Edits to a nanobody directed against a pentapeptide repeat protein

The target is a pentapeptide repeat-containing protein from the Terrabacteria group.

Target sequence: MTAEELLQRYAAGERDFSGVNLRGAKLQDAELRGINLNGADLSGADLSGADLSGYGYAQRIEPAYSDLSDANLRNANLSWANLEFVDFNRSDLSGADLSFANCEGTYFNDSILIGADFTNVKGGYSLDGADTGFDMES

Starting nanobody, numbered sequentially along the chain: DVQLQESGGGLVQAGGSLRLSCAASGSISSFRSTGWWRQAPGKEREFVARIFLGGRTELADSVKGRFTISIDSAENTLALQMNRLKPEDTAVYYCFAFGRVTYWGQGTQVTVSS

Predicted complex (target, then binder):
């Protein structure tokens, strides 16, 4: 699936993109709130500045998380992304750039974070069972 | 399945204080956010306060400066300290916990008499 195809289908109201191949996709600044990318291949994708956030009660809608669990995000660029309420559980984020991302309420449980860059990440997030390899900077 | 149980509601005079507690059957620190909504008779539910996984808090404008939200990790409880209560604060107060789904308590009545 191309980045253009993803964005067109998302704009048309589709949210379930589980298992898709988006390796190396150029998705800078993409508006993808509430998306389901469970099991997707996003390795090397550029998601810098993207809004992948879920929805909270302060927005007067049913709360929902964005599902990026069980995904391949090796070497993905997530810098400056809005990752509020994203689920990365069991995902491989080895070498991913998360610098300056908003990780308020983000789950990284049982994920691989070896070499991931957490420089200046905002918010409180969960790392239960995560493999960090190094101390995380926040 | 997480179960949430509110306590600490009751009748109080205007200007008084109450402290609500919400006990959770699972680890309250594992949720993306936890907090309180309220519903007065004949009104829609409204947001009161929430606390995020990392400790940041948000309060509705109507309660800022009067209400404080906190987590007691040792007791595994969420608390809402309500000061300078007004009759308009009369409602059923529901705690919630948002993880992969949202869990709700059964509610506790707060009645503020003039």
């Amino acid at each position: 699936m191309t980045a253009e195809e993803l964005l067109q289908r998302y704009a048309a109201g589709e949210r379930d993109f589980s298992g898709v191949n988006l390796r190396g996709a150029k998705l800078q600044d993409a508006e993808l709130r509430g998306i389901n990318l469970n099991g997707a291949d996003l390795s090397g994708a550029d998601l810098s500045g993207a809004d992948l956030s879920g929805y909270g009660y302060a927005q007067r809608i049913e709360p929902a998380y964005s599902d990026l669990s069980d995904a391949n995000l090796r070497n993905a660029n997530l810098s400056w992304a809005n990752l509020e309420f994203v689920d990365f559980n069991r995902s491989d984020l080895s070498g991913a750039d998360l610098s300056f991302a908003n990780c308020e309420g983000t789950y990284f449980n049982d994920s691989i974070l070896i070499g991931a860059d957490f420089t200046n990440v905002k918010g409180g997030y969960s790392l239960d069972g995560a493999d960090t390899g190094f101390d995380m900077e926040s | 399945d997480v179960q949430l149980q509110e306590s600490g509601g009751g009748l109080v005079q205007a200007g008084g204080s109450l402290r609500l507690s919400c006990a959770a059957s699972g680890s309250i620190s594992s949720f993306r956010s936890t907090g309180w909504w309220r519903q007065a008779p004949g009104k829609e539910r409204e947001f009161v306060a929430r606390i995020f996984l990392g400790g940041r808090t948000e309060l509705a404008d109507s309660v800022k400066g009067r209400f404080t939200i906190s987590i007691d990790s040792a007791e595994n409880t969420l608390a809402l300290q309500m000061n300078r209560l007004k009759p308009e604060d009369t409602a059923v107060y529901y705690c919630f916990a948002f993880g992969r789904v949202t869990y709700w308590g059964q509610g506790t009545q707060v009645t503020v008499s003039s």

All structures and binding effects are computed rather than measured.

The first trial makes R56V in the starting design, which serves as the template until a variant outperforms it. R56, in CDR2, forms a salt bridge with target E104. The mutation is predicted to compromise affinity and is not kept. The variant has no reliable pose, perhaps because valine offers no charge to this acidic patch.

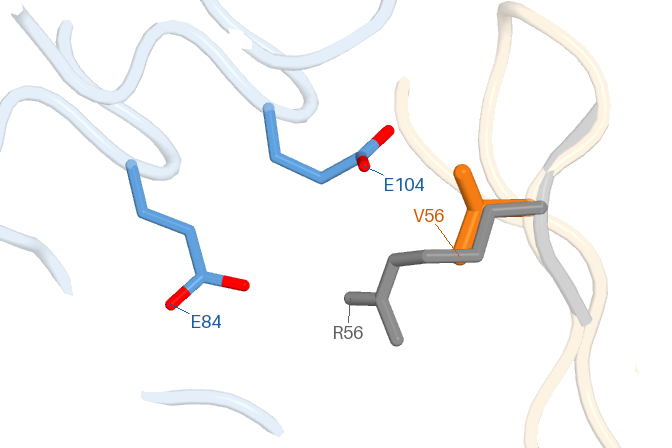
R56V laid onto the template's pose near target E84 and E104, with the old side chain gray, the new one orange and target residues blue. In every panel, a dashed line is a polar contact in that particular model; only those that persist from model to model count as bonds in the text.

R50H alters a CDR2 residue that only grazes target G56, A58 and F85. In the model it neither helps nor hurts binding, and the template stands. H50 brushes target Y57, binder F47 packs on that tyrosine, and binder G54 gains a backbone hydrogen bond to target E104. These gains may offset the loss of the salt bridge from binder R56.

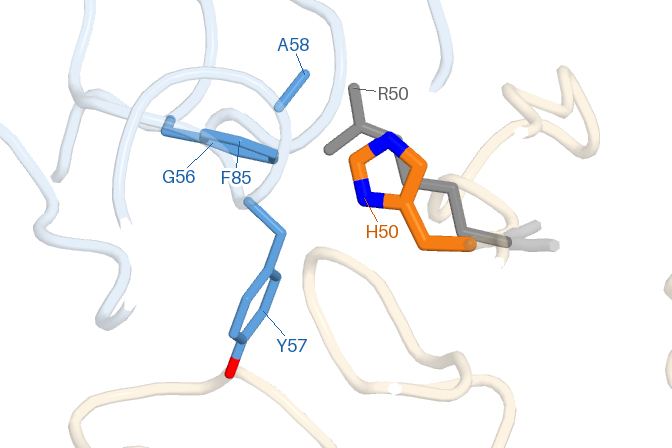
R50H with target G56, Y57, A58 and F85.

L53M replaces a CDR2 leucine that packs against target G105, G124, Y125 and S126. The variant's predicted affinity increases, and it becomes the template. M53 trades the contact with G105 for one with target Y107, and the backbones of binder M53 and G54 both hydrogen-bond to target E104. Binder R56 shifts its salt bridge to target E84. The flexible, unbranched methionine probably lets the loop settle more favorably.

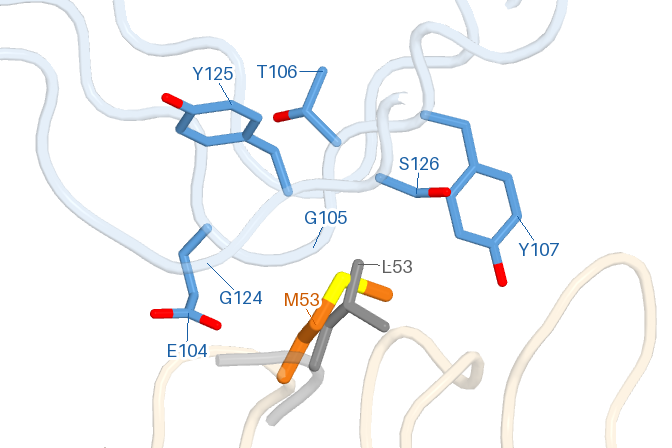
L53M with target E104, G105, Y107, G124, Y125 and S126.

G54A adds a methyl group to the neighboring CDR2 residue, whose backbone bonds to target E104. The mutation is predicted to compromise affinity severely and is dropped. No dependable pose emerges, suggesting that the turn needs glycine's backbone freedom or small size.

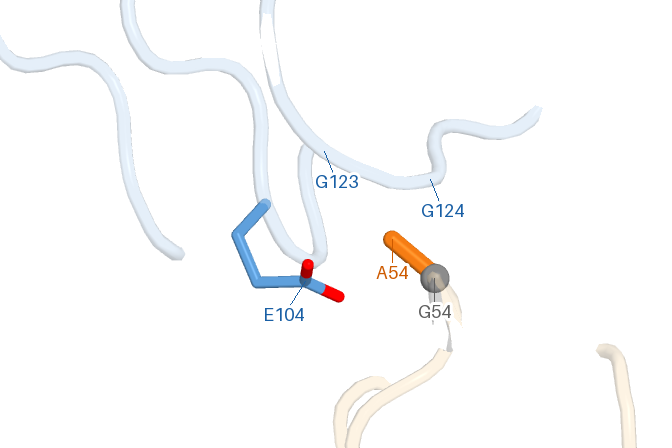
G54A laid onto the template's pose near target E104, G123 and G124.

F98W enlarges a CDR3 ring that rests on target P63 and F85. Modelled binding suffers greatly, so phenylalanine stays. The variant cannot be placed with confidence, and the indole may be too bulky for the site.

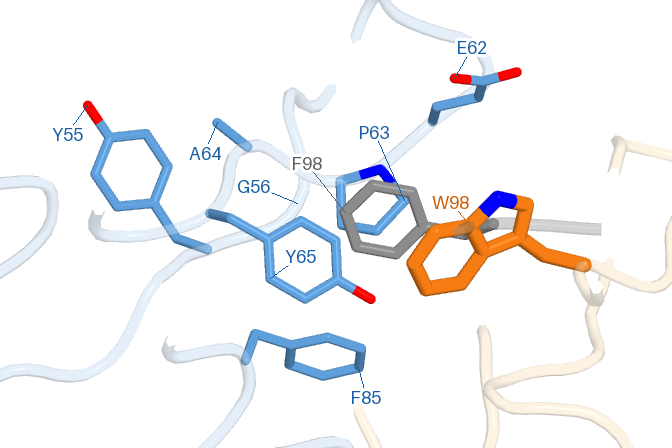
F98W with target P63, A64, Y65 and F85.

F98Y instead adds a hydroxyl to the same ring, again against target P63 and F85. Predicted affinity decreases sharply, and the template is unchanged. The pose is again uncertain. A snug, nonpolar site could leave the hydroxyl without room or a bonding partner.

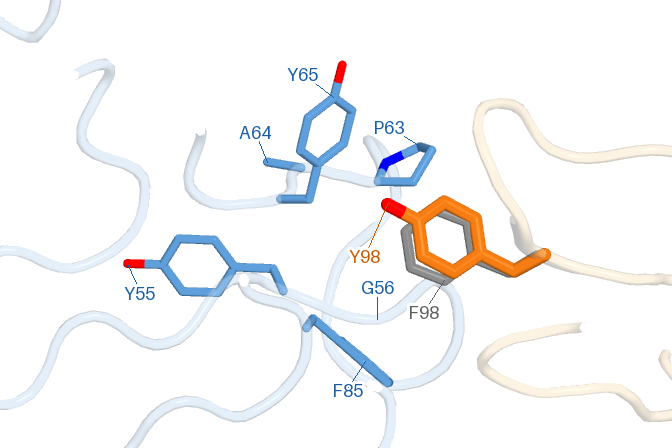
F98Y laid onto the template's pose near target P63, A64, Y65 and F85.

The next trial combines S30R and F52L. In CDR1, S30 makes a backbone hydrogen bond to target Y107, and in CDR2, F52 packs on target F85 and E104. The pair is predicted to boost affinity, and both edits enter the template. R30 keeps the backbone bond and adds a salt bridge to target D128, while L52 packs only on E104. Binder M53 regains target G105 and releases S126. The new charge pair is a plausible source of the gain, but neither edit is tested alone.

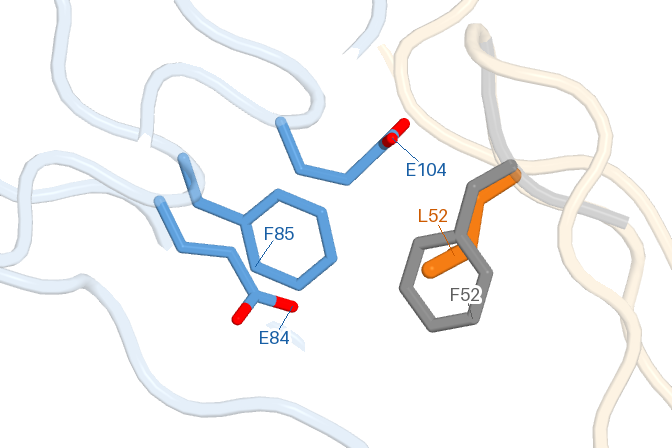
F52L with target E84, F85 and E104.

S33M lengthens a CDR1 residue that makes only faint contact with target Y57. The edit helps computed binding and is carried forward. M33 packs on target G56, P63 and F85, apparently filling a nonpolar space that serine cannot. This seems to outweigh the loss of a hydrogen bond from binder R32 to the target's F85 backbone.

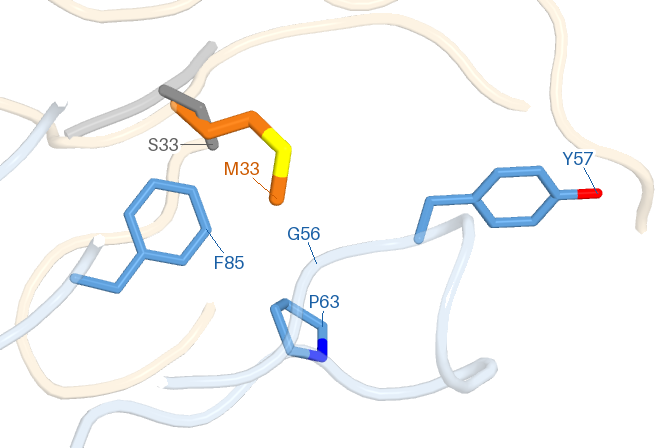
S33M with target G56, Y57, P63 and F85.

G54A is then paired with T102V. G54 still bonds through its backbone to target E104, while T102, in CDR3, lies at the fringe of target P63. The variant's predicted affinity falls steeply, and neither edit is kept. A54 retains the bond and packs on target G123, and V102 packs on P63, so the contacts do not explain the decline. The earlier result for G54A alone suggests that it contributes.

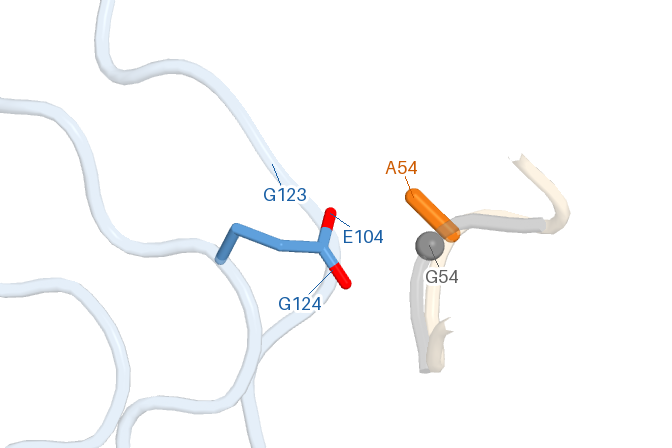
G54A with target E104, G123 and G124.

T102V is next made alone, swapping a hydroxyl for a methyl on the residue that skims target P63. The mutation is predicted to weaken affinity greatly and is discarded. It yields no reliable pose. So light a contact hardly accounts for this, and the hydroxyl may instead support the shape of CDR3.

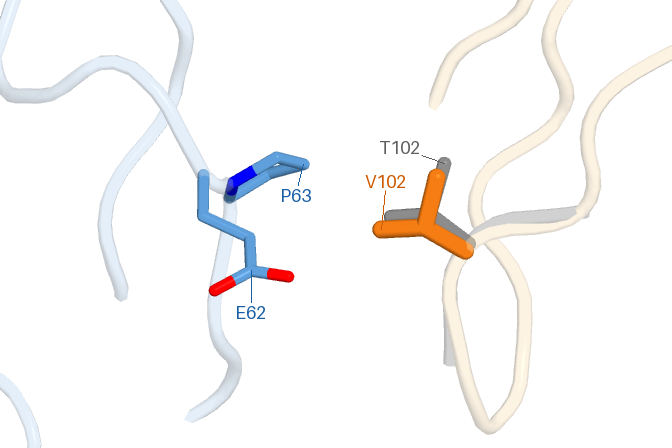
T102V laid onto the template's pose near target E62 and P63.

L52G removes a CDR2 side chain that, in the current template, packs on target F85 and E104. The edit hurts modelled binding, and leucine is retained. G52 only brushes E104. Lost packing, or a looser loop, is the likely cost.

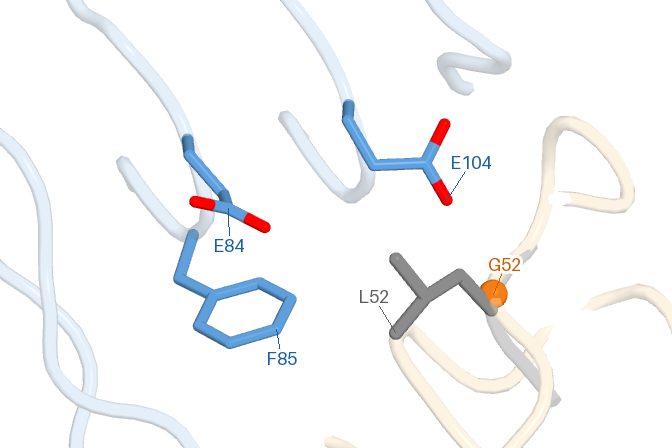
L52G with target E84, F85 and E104.

R50A shortens the CDR2 arginine that lightly touches target G56, Y57 and F85. Predicted affinity is essentially maintained, and the template keeps R50. A50 has no persistent target contact, while binder E58 comes to pack on target Y57. Together with R50H, this suggests that the side chain contributes little.

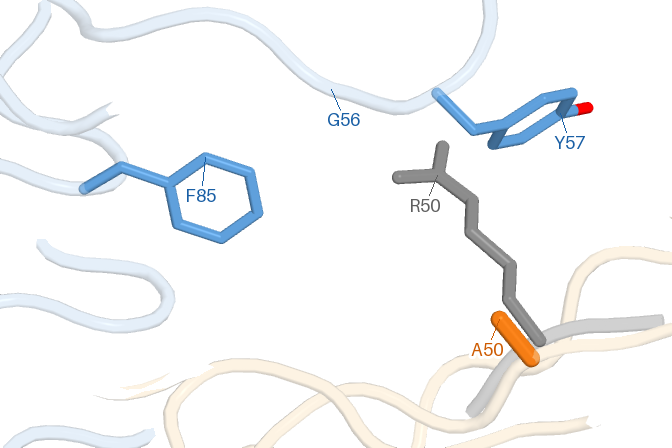
R50A with target G56, Y57 and F85.

Another trial joins R30V with T102V. R30 bonds through its backbone to target Y107 and both packs and pairs its charge with target D128, while T102 just reaches target P63. The pair is predicted to compromise affinity severely and is set aside. No pose is convincing. Valine cannot form the salt bridge, but T102V is heavily penalized by itself, so the cost of R30V is unresolved.

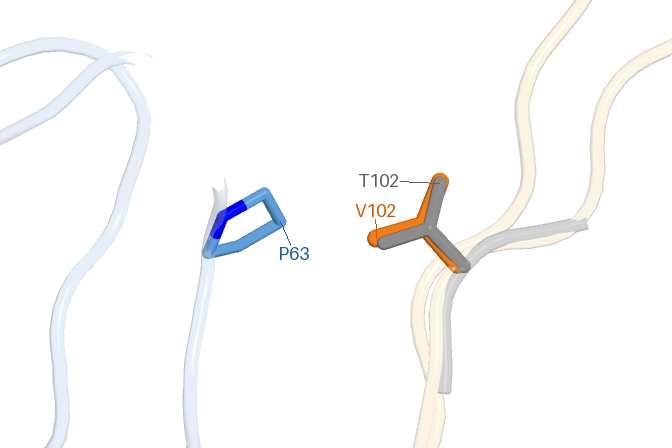
T102V laid onto the template's pose near target P63.

G54R puts a long, charged side chain on the CDR2 glycine that bonds to target E104. Computed binding is badly hurt, and glycine remains. The variant lacks a dependable pose. Since alanine also fares poorly, the likelier cause is the loss of glycine rather than the added charge.

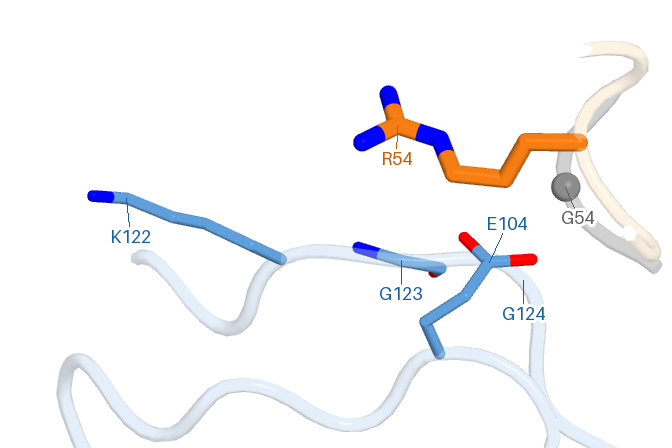
G54R with target E104, K122, G123 and G124.

F98V shrinks the CDR3 ring, which now packs on target P63, A64, Y65 and F85. The variant's predicted affinity drops markedly, and the edit is not adopted. Its placement is uncertain, and valine is probably too short to span these residues.

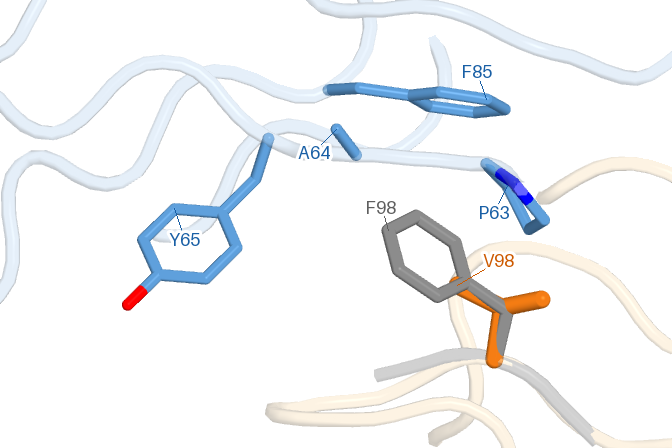
F98V laid onto the template's pose near target P63, A64, Y65 and F85.

R32K and R100K are made together. R32, in CDR1, packs on target Y65, F85, G105 and Y107 and hydrogen-bonds to the backbones of target V86 and G105. R100, in CDR3, packs on and hydrogen-bonds to target Y65 and forms a salt bridge with target D87. The double mutation is predicted to reduce affinity greatly, so both arginines stay. No reliable pose is found. Lysine keeps the charge but lacks arginine's flat group of hydrogen-bond donors, which may matter at either position or both.

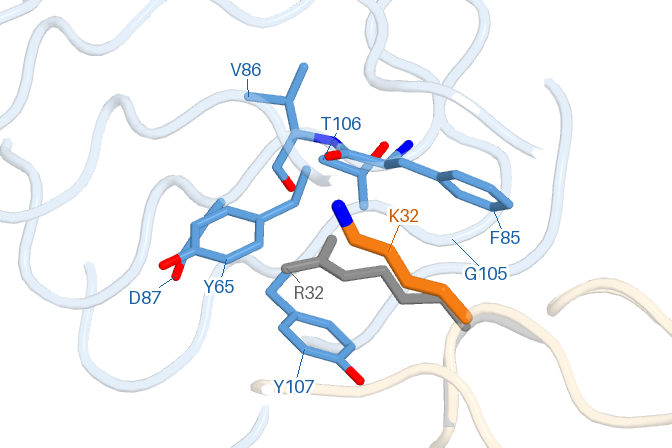
R32K laid onto the template's pose near target Y65, F85, V86, G105 and Y107.

R100N gives a short, neutral amide to the CDR3 residue that engages target Y65 and D87. The edit helps predicted binding and joins the template. N100 still packs on Y65, though without the hydrogen bond, and replaces the D87 salt bridge with a hydrogen bond. Positive charge thus appears dispensable here. Asparagine may be cheaper to immobilize, and it avoids possible repulsion from target R90, which lies near R100 in the starting design.

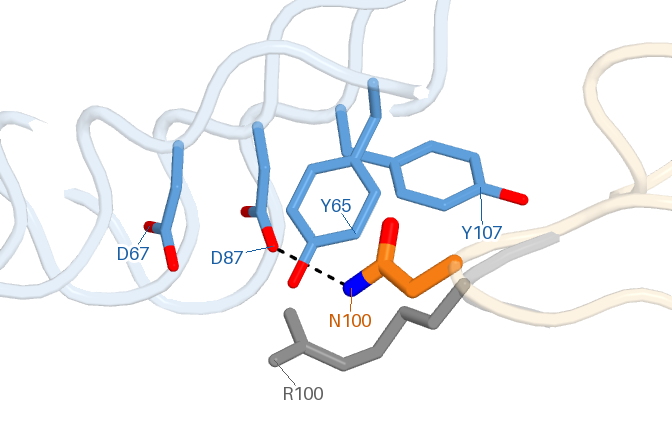
R100N with target Y65, D67, D87 and Y107.

F98L places an aliphatic side chain where the CDR3 ring packs on target P63, A64 and F85. Predicted affinity decreases sharply, and the edit is left out. L98 touches target G56 and A64 but neither P63 nor F85, and binder M33 also loses those two contacts. A new contact between binder T102 and target A58 does not compensate. With larger, smaller and more polar replacements all penalized, phenylalanine seems to fit closely and to support its neighbor's packing.

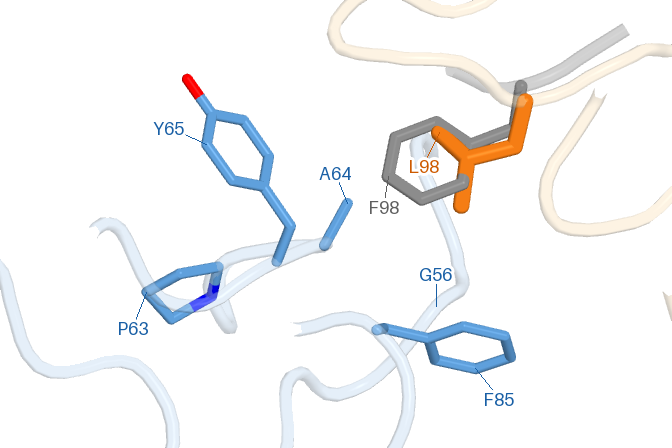
F98L with target G56, P63, A64, Y65 and F85.

The best design overall carries S30R, S33M, F52L, L53M and R100N. It is predicted to bind far better than the starting nanobody, and its interface is modelled with confidence.

Final sequence: DVQLQESGGGLVQAGGSLRLSCAASGSISRFRMTGWWRQAPGKEREFVARILMGGRTELADSVKGRFTISIDSAENTLALQMNRLKPEDTAVYYCFAFGNVTYWGQGTQVTVSS

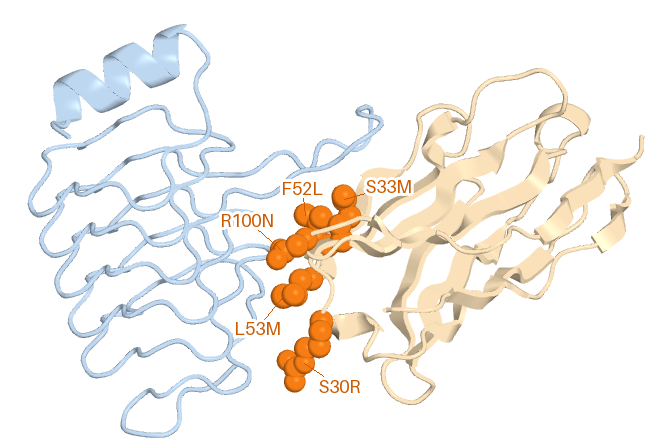
The final complex, with the target pale blue, the binder pale orange and side chains that differ from the start shown as orange spheres.

The predictions favor a binder that covers the nonpolar patch around target P63 and F85 with phenylalanine at position 98 and methionine at 33. In CDR2 they favor a hydrophobic side chain at 52, methionine at 53 against target Y107, G124 and Y125, and glycine at 54, with the backbones of 53 and 54 bonding to target E104. Around this core, the preferred design has R32 bonding to the target's backbone at F85, V86 and G105, R30 paired with target D128, and a neutral N100 bonding to target D87, although the arginines at 30 and 32 are never varied alone. Framework residues W37 and F47 add packing on target R60 and I61 and on target A58, respectively, while binder position 50 tolerates histidine or alanine. The predictions argue against replacing binder F98 or G54, stripping the side chain from 52, placing valine at 56 or 102, and exchanging the arginines at 32 and 100 together for lysine.